The target is a y4mF family transcriptional regulator from Bacillaceae.

Target sequence: MNNDGRKHELVNQAIEDFGGLLQDYRRKYFLTLEDMASLVGCSASYIHRIEHGKRNPEIDFRIKVLTMGMNWSTERVYLFLEEVIYREQKRKAE

Starting binder: GMEEMLQMMKDIVPEPDPDKALEKMNDLVEAIKEAAEGSDSILLAILYRPFKRIGKELERLVKEGDLKKVVELAEDALEIFLDFKDMIEKAAQ

This is the structural model for those sequences.
């Protein structure tokens, strides 16, 4: 997979299916809910609820998970924020 | 340290003998365990726990003779190790 295609796909998933992105990463990295919760600084129960669509965390908490839990680079965080802003502007342009 | 453990991980990926690859992985897991026990770092503890699980999964794959998955897991383990090394180095800054 080329680097640009991978970056955009993960950014889109972080917006559209954050719970799925988190669960996929956690499983790939052999991390338990407790391990991920320790990285992020929250409860394992909260991680579980996010992964199963029972919680839709705000953008600031998503950034905390992406950086502290999933080691996203500053570049990828900027791409994530740009896409969030772009989609919000697109929605308003009706 | 981390550089020595990284070299241990790098030596696993090209290993053609699955039993030797497993032996090398077990050595790496033990080295990570010792590093984690000597430190208050949560990141070292979280490096150890997934690698212990990776070691058990590699053992299972070796016993089953699934050589393609042995290679894939070794490659995945290197990627995981590099990400945790990066996290640990960032936290030290």

None of these binders has been made or tested, so every structure and binding effect here is a prediction.

### Mutant 1

F84→Y, in the binder's fourth helix, is predicted to be very harmful. The phenylalanine only grazes target Y29 and L31, and tyrosine grazes these plus L39. Such light contacts don't explain the loss, though the hydroxyl may be uncomfortable among nonpolar neighbors.

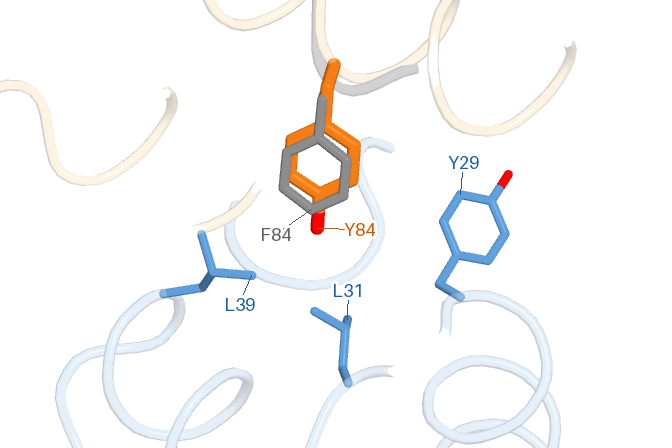
F84→Y beside target Y29, L31 and L39, with the old side chain gray, the new one orange and target residues blue. Dashes in these pictures mark polar contacts in a single prediction; the description keeps to bonds found in a majority of the models.

### Mutant 2

With K69→G, also in helix 4, predicted binding is essentially unchanged. Neither residue holds a steady contact with the target, which probably explains the tolerance. The parent keeps K69.

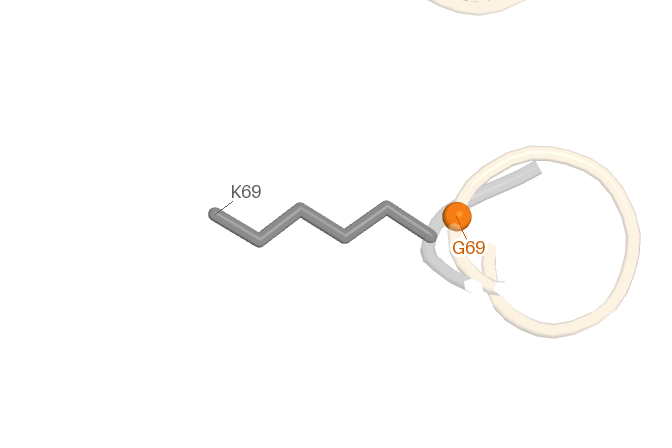
K69→G, with no target residue close enough to draw.

### Mutant 3

L73→Y is expected to hurt badly. From helix 4, the leucine packs against target F30, whereas the mutant has no reliably modelled binding pose. A larger ring with a polar tip may not fit beside F30.

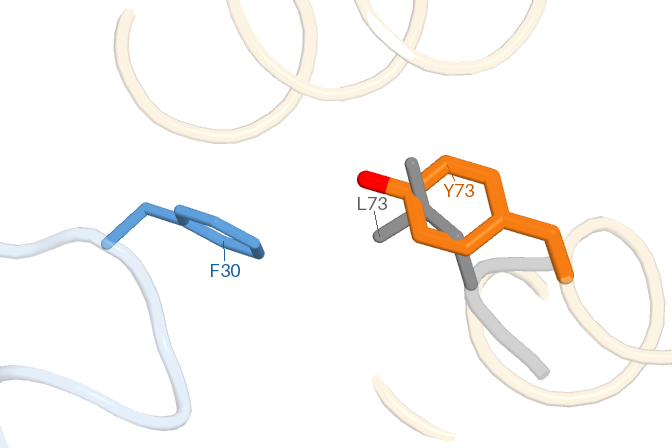
L73→Y next to target F30.

### Mutant 4

R49→N, in helix 3, is predicted to be harmless, with no real gain. Arginine forms a salt bridge with target D35, while asparagine hydrogen-bonds to and packs against the same residue. A neutral polar partner apparently serves about as well. R49 stays.

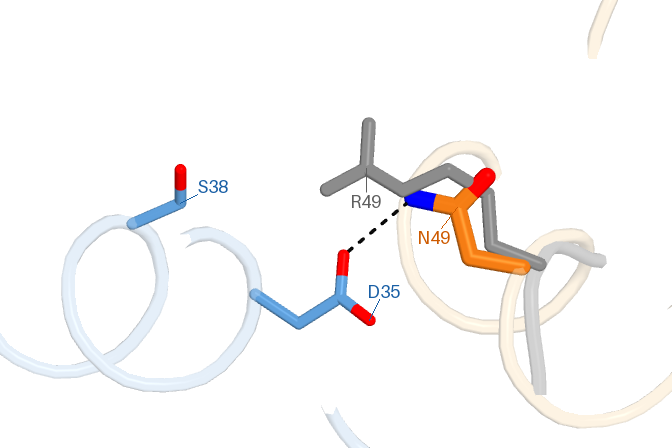
R49→N with target D35 and S38.

### Mutant 5

K90→E sharply reduces predicted binding. The lysine, late in helix 4, hydrogen-bonds to target N71, and with glutamate the complex cannot be modelled with confidence. Glutamate cannot donate that bond, and it may also repel the binder's own D86, another partner of N71.

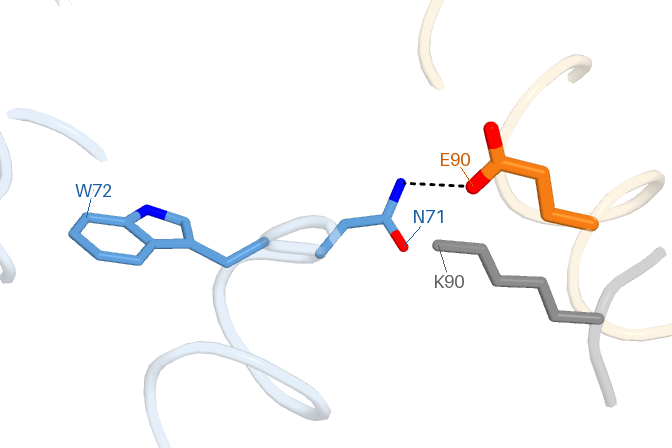
K90→E near target N71 and W72.

### Mutant 6

Together, K20→E and I54→L are predicted to be very harmful. K20, in helix 2, has no lasting target contact, while I54, in helix 3, rests against target F30. The mutant's placement is uncertain. Altered shape beside F30 is a plausible cause, but the charge reversal could also contribute.

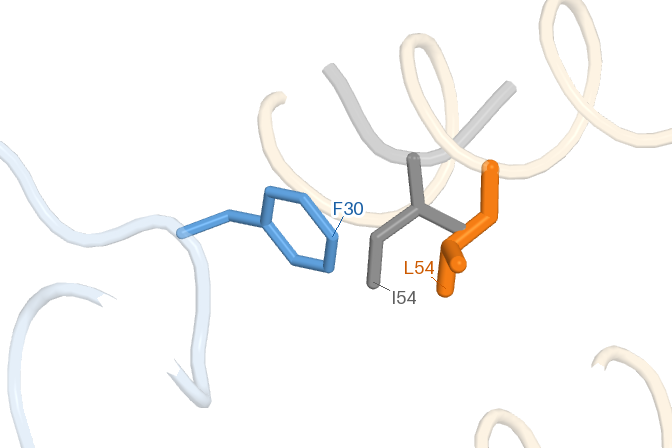
I54→L beside target F30.

### Mutant 7

I42→M is expected to help. Both side chains pack against target S38 from helix 3, and binder R49 now also packs against target D35. The longer, more flexible methionine may settle better on this surface. This mutant becomes the parent.

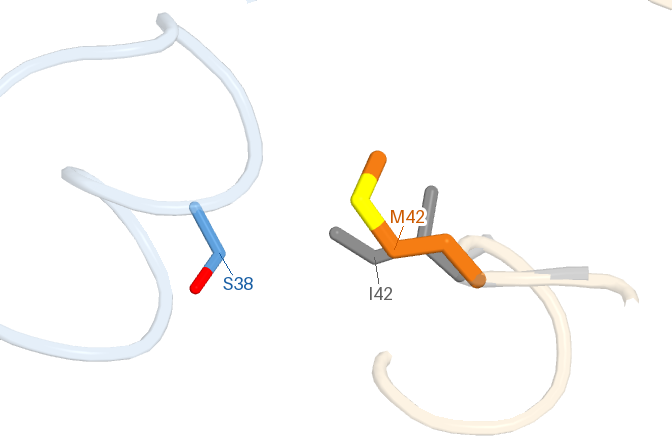
I42→M against target S38.

### Mutant 8

For I54→K, predicted binding is greatly reduced. The isoleucine covers part of target F30, and lysine leaves no dependable pose. Burying a charge there is probably costly. Since the earlier leucine mutant also fared badly, isoleucine's shape may matter too, although that mutant carried a second substitution.

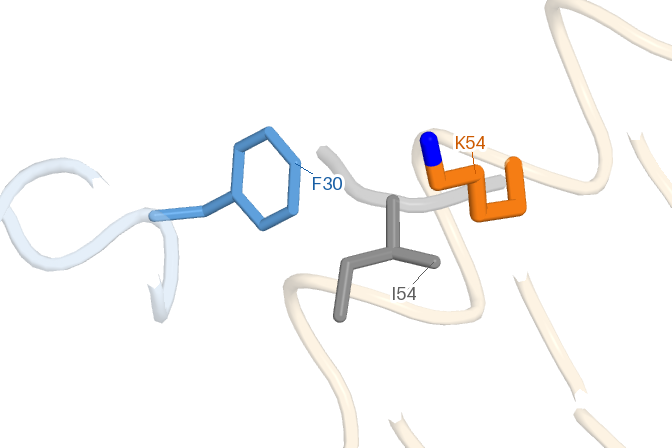
I54→K next to target F30.

### Mutant 9

I80→W, in helix 4, is predicted to do serious harm. Isoleucine lies against target Y29, but the tryptophan mutant cannot be placed convincingly. The site seems to need a particular nonpolar shape, which the broad indole ring lacks.

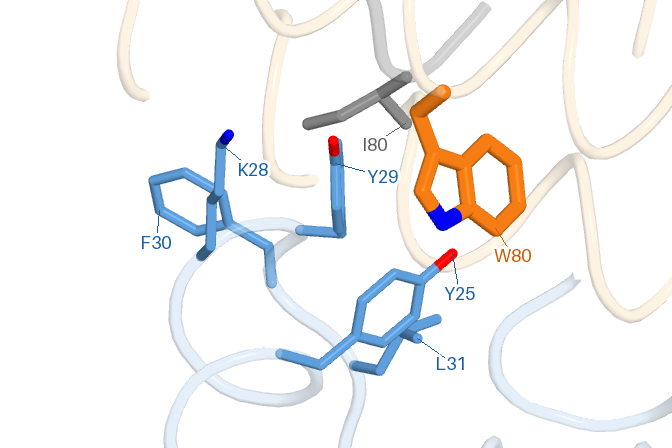
I80→W among target Y25, K28, Y29, F30 and L31.

### Mutant 10

Combining R53→Y and D83→K is expected to hurt severely. R53, in helix 3, packs on target F30, hydrogen-bonds to its backbone and forms a salt bridge with target D35. D83, in helix 4, packs against and hydrogen-bonds to target Y29, and has a backbone hydrogen bond with N71. No trustworthy pose remains, and either substitution could be responsible.

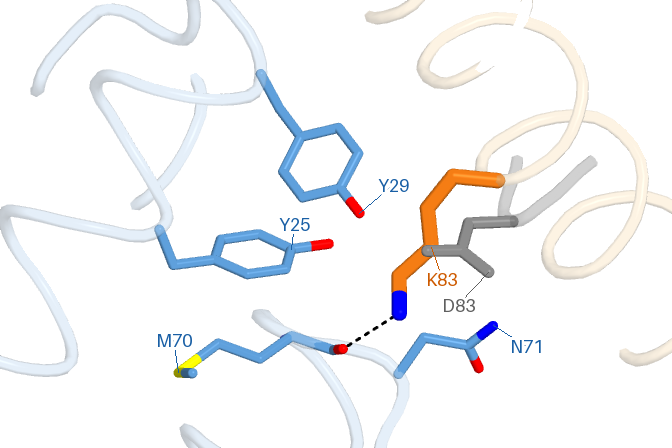
D83→K with target Y25, Y29, M70 and N71.

### Mutant 11

Predicted binding is reduced by M87→Q in helix 4. Glutamine still packs against target N71, as methionine does, but binder R49 loses its packing on target D35. The position may prefer a nonpolar side chain despite its polar partner.

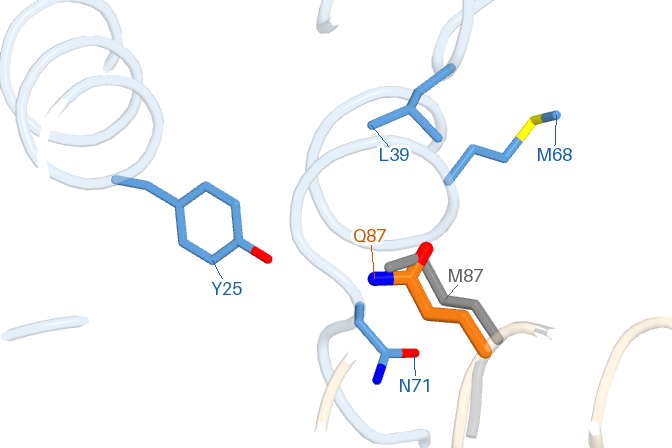
M87→Q near target Y25, L39, M68 and N71.

### Mutant 12

L47→M, in helix 3, is predicted to be helpful. Neither residue touches the target consistently, and binder M42 even loses its packing on target S38, so the contacts don't account for the gain. Packing within the binder may be involved. The new parent carries both M42 and M47.

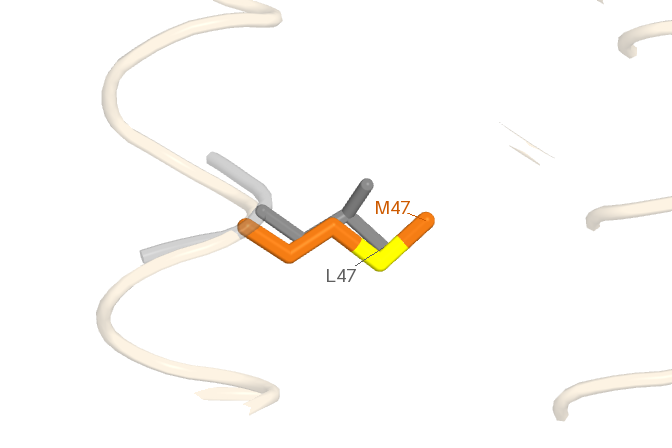
L47→M, with no target residue near enough to show.

### Mutant 13

With E79→F and I80→F in helix 4, predicted binding falls steeply. E79 has a salt bridge with target K28 and a hydrogen bond to Y29, whereas F79 merely brushes Y29. F80 keeps the packing on Y29 and adds target L31.

Elsewhere, binder D76 takes up a salt bridge with K28 and binder F84 packs on target L39, but binder D83 loses its packing on Y29. The new contacts apparently don't compensate, and the two substitutions' effects can't be separated.

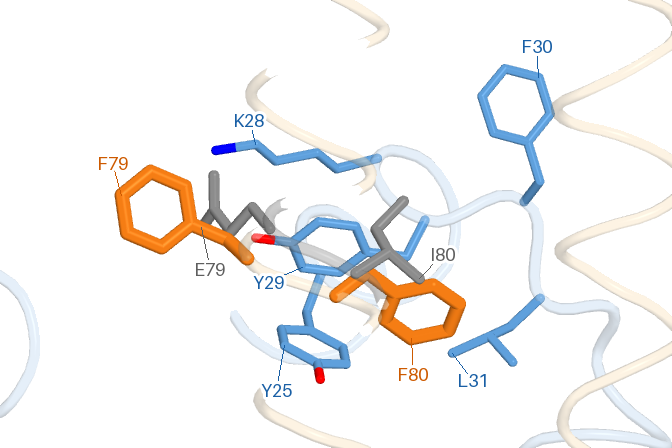
E79→F and I80→F with target Y25, K28, Y29, F30 and L31.

### Mutant 14

The pair L43→F and K90→R is expected to hurt. In helix 3, phenylalanine packs against target L39, which leucine hardly reaches. Arginine preserves the hydrogen bond to target N71, but binder D86 loses its own. Either larger side chain might disturb the fit.

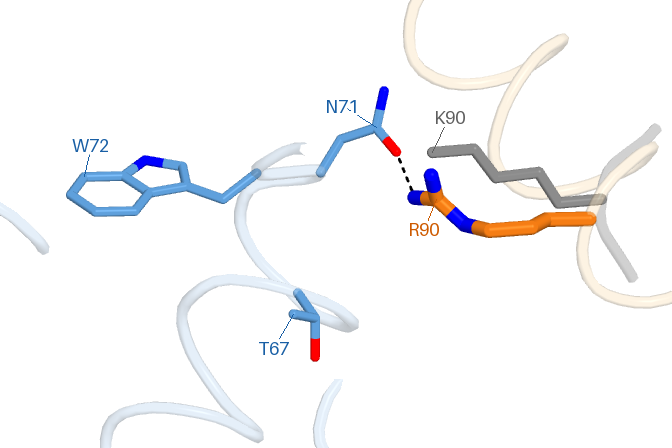
K90→R near target T67, N71 and W72.

### Mutant 15

I80→T is predicted to be highly harmful. The parent's isoleucine packs on target Y29, while the mutant's pose is unreliable. Threonine keeps the branching but is smaller and polar. Alongside the aromatic mutants, this suggests that the site needs a medium-sized hydrophobic side chain.

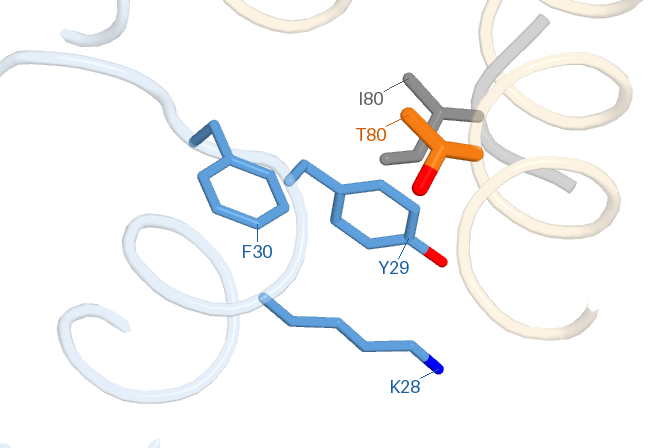
I80→T beside target K28, Y29 and F30.

### Mutant 16

With P50→V and D83→T, predicted binding is improved. Valine keeps proline's packing on target F30 and L31, and may steady helix 3 by supplying a backbone NH. In this parent D83 only packs on target Y29, whereas threonine also hydrogen-bonds to it and packs against N71.

Binder M42 regains target S38, and binder I80 reaches F30. Binder I46 shifts from S38 to D35, and R49 stops packing on D35 but keeps its salt bridge. Neither substitution can be credited alone, and both pass into the new parent.

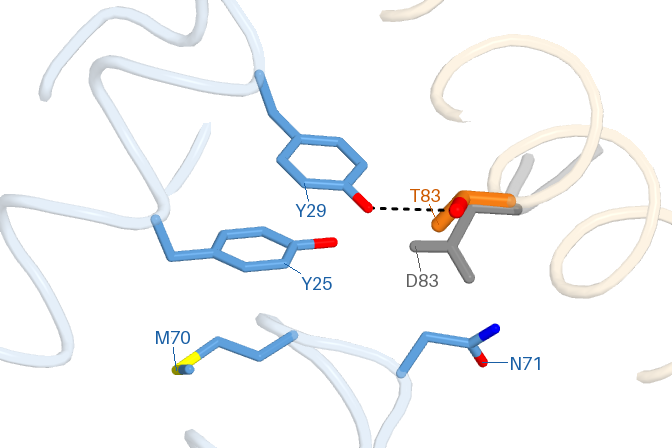
D83→T with target Y25, Y29, M70 and N71.

### Mutant 17

R49→M is predicted to be harmful. The salt bridge with target D35 disappears, and methionine finds no steady contact in its place. Because asparagine is tolerated in an earlier parent, the need seems to be a polar bond to D35, with or without a charge.

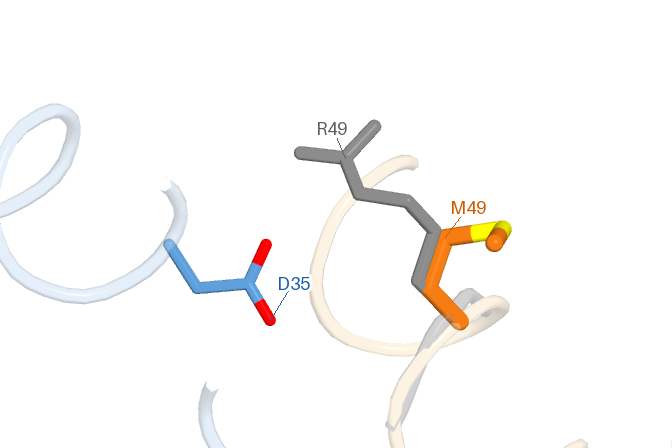
R49→M near target D35.

### Mutant 18

R53→I is expected to hurt considerably. Isoleucine still packs on target F30, but loses arginine's hydrogen bond to that residue's backbone and its salt bridge with D35. Binder V50 also loses target L31, and binder E57 loses F30. Arginine's polar bonds likely position this whole stretch, which would fit the earlier tyrosine double mutant too.

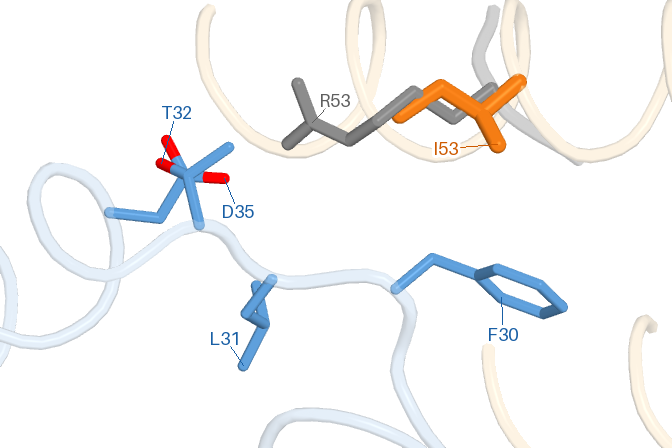
R53→I with target F30, L31, T32 and D35.

### The resulting binder

The best design is mutant 16, carrying I42→M, L47→M, P50→V and D83→T. Its interface is confidently modelled, and its predicted binding is greatly improved over the start.

Final sequence: GMEEMLQMMKDIVPEPDPDKALEKMNDLVEAIKEAAEGSDSMLLAIMYRVFKRIGKELERLVKEGDLKKVVELAEDALEIFLTFKDMIEKAAQ

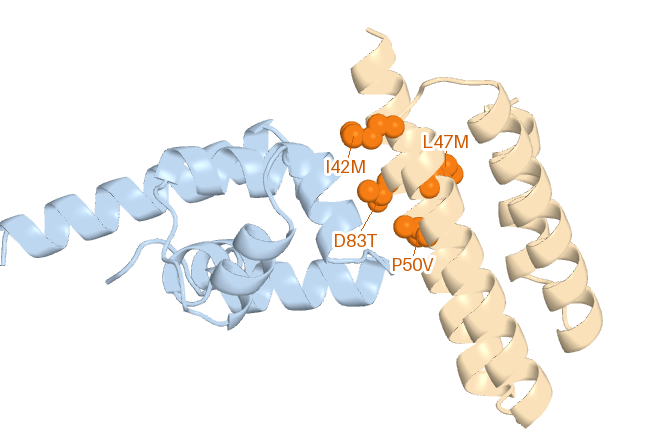
The final complex, with the target pale blue, the binder pale orange and side chains that differ from the start as orange spheres.

### What the target wants

The predictions favor a close nonpolar fit around target Y29, F30 and L31, supplied by binder V50, I54, L73 and I80, with E57 also against F30. Keep these hydrophobic side chains modest in size. Avoid bulky aromatics at 73 and 80, polar or charged replacements at 54 and 80, and tyrosine at 84.

Around target D35, they favor arginine at binder position 53, which also engages the F30 backbone, and a hydrogen-bond donor at 49. Purely hydrophobic replacements are expected to hurt at both. Nearby, binder M42 and I46 provide nonpolar cover for target S38 and L39, and methionine is preferred at 47 without touching the target.

Along helix 4, the favored design pairs binder E79 with target K28 and Y29, and places the small, polar T83 against Y29 and N71, though neither position is varied alone. Target N71 is best served in these predictions by hydrogen bonds from binder D86 and K90 and packing from M87, so avoid glutamate at 90 and glutamine at 87.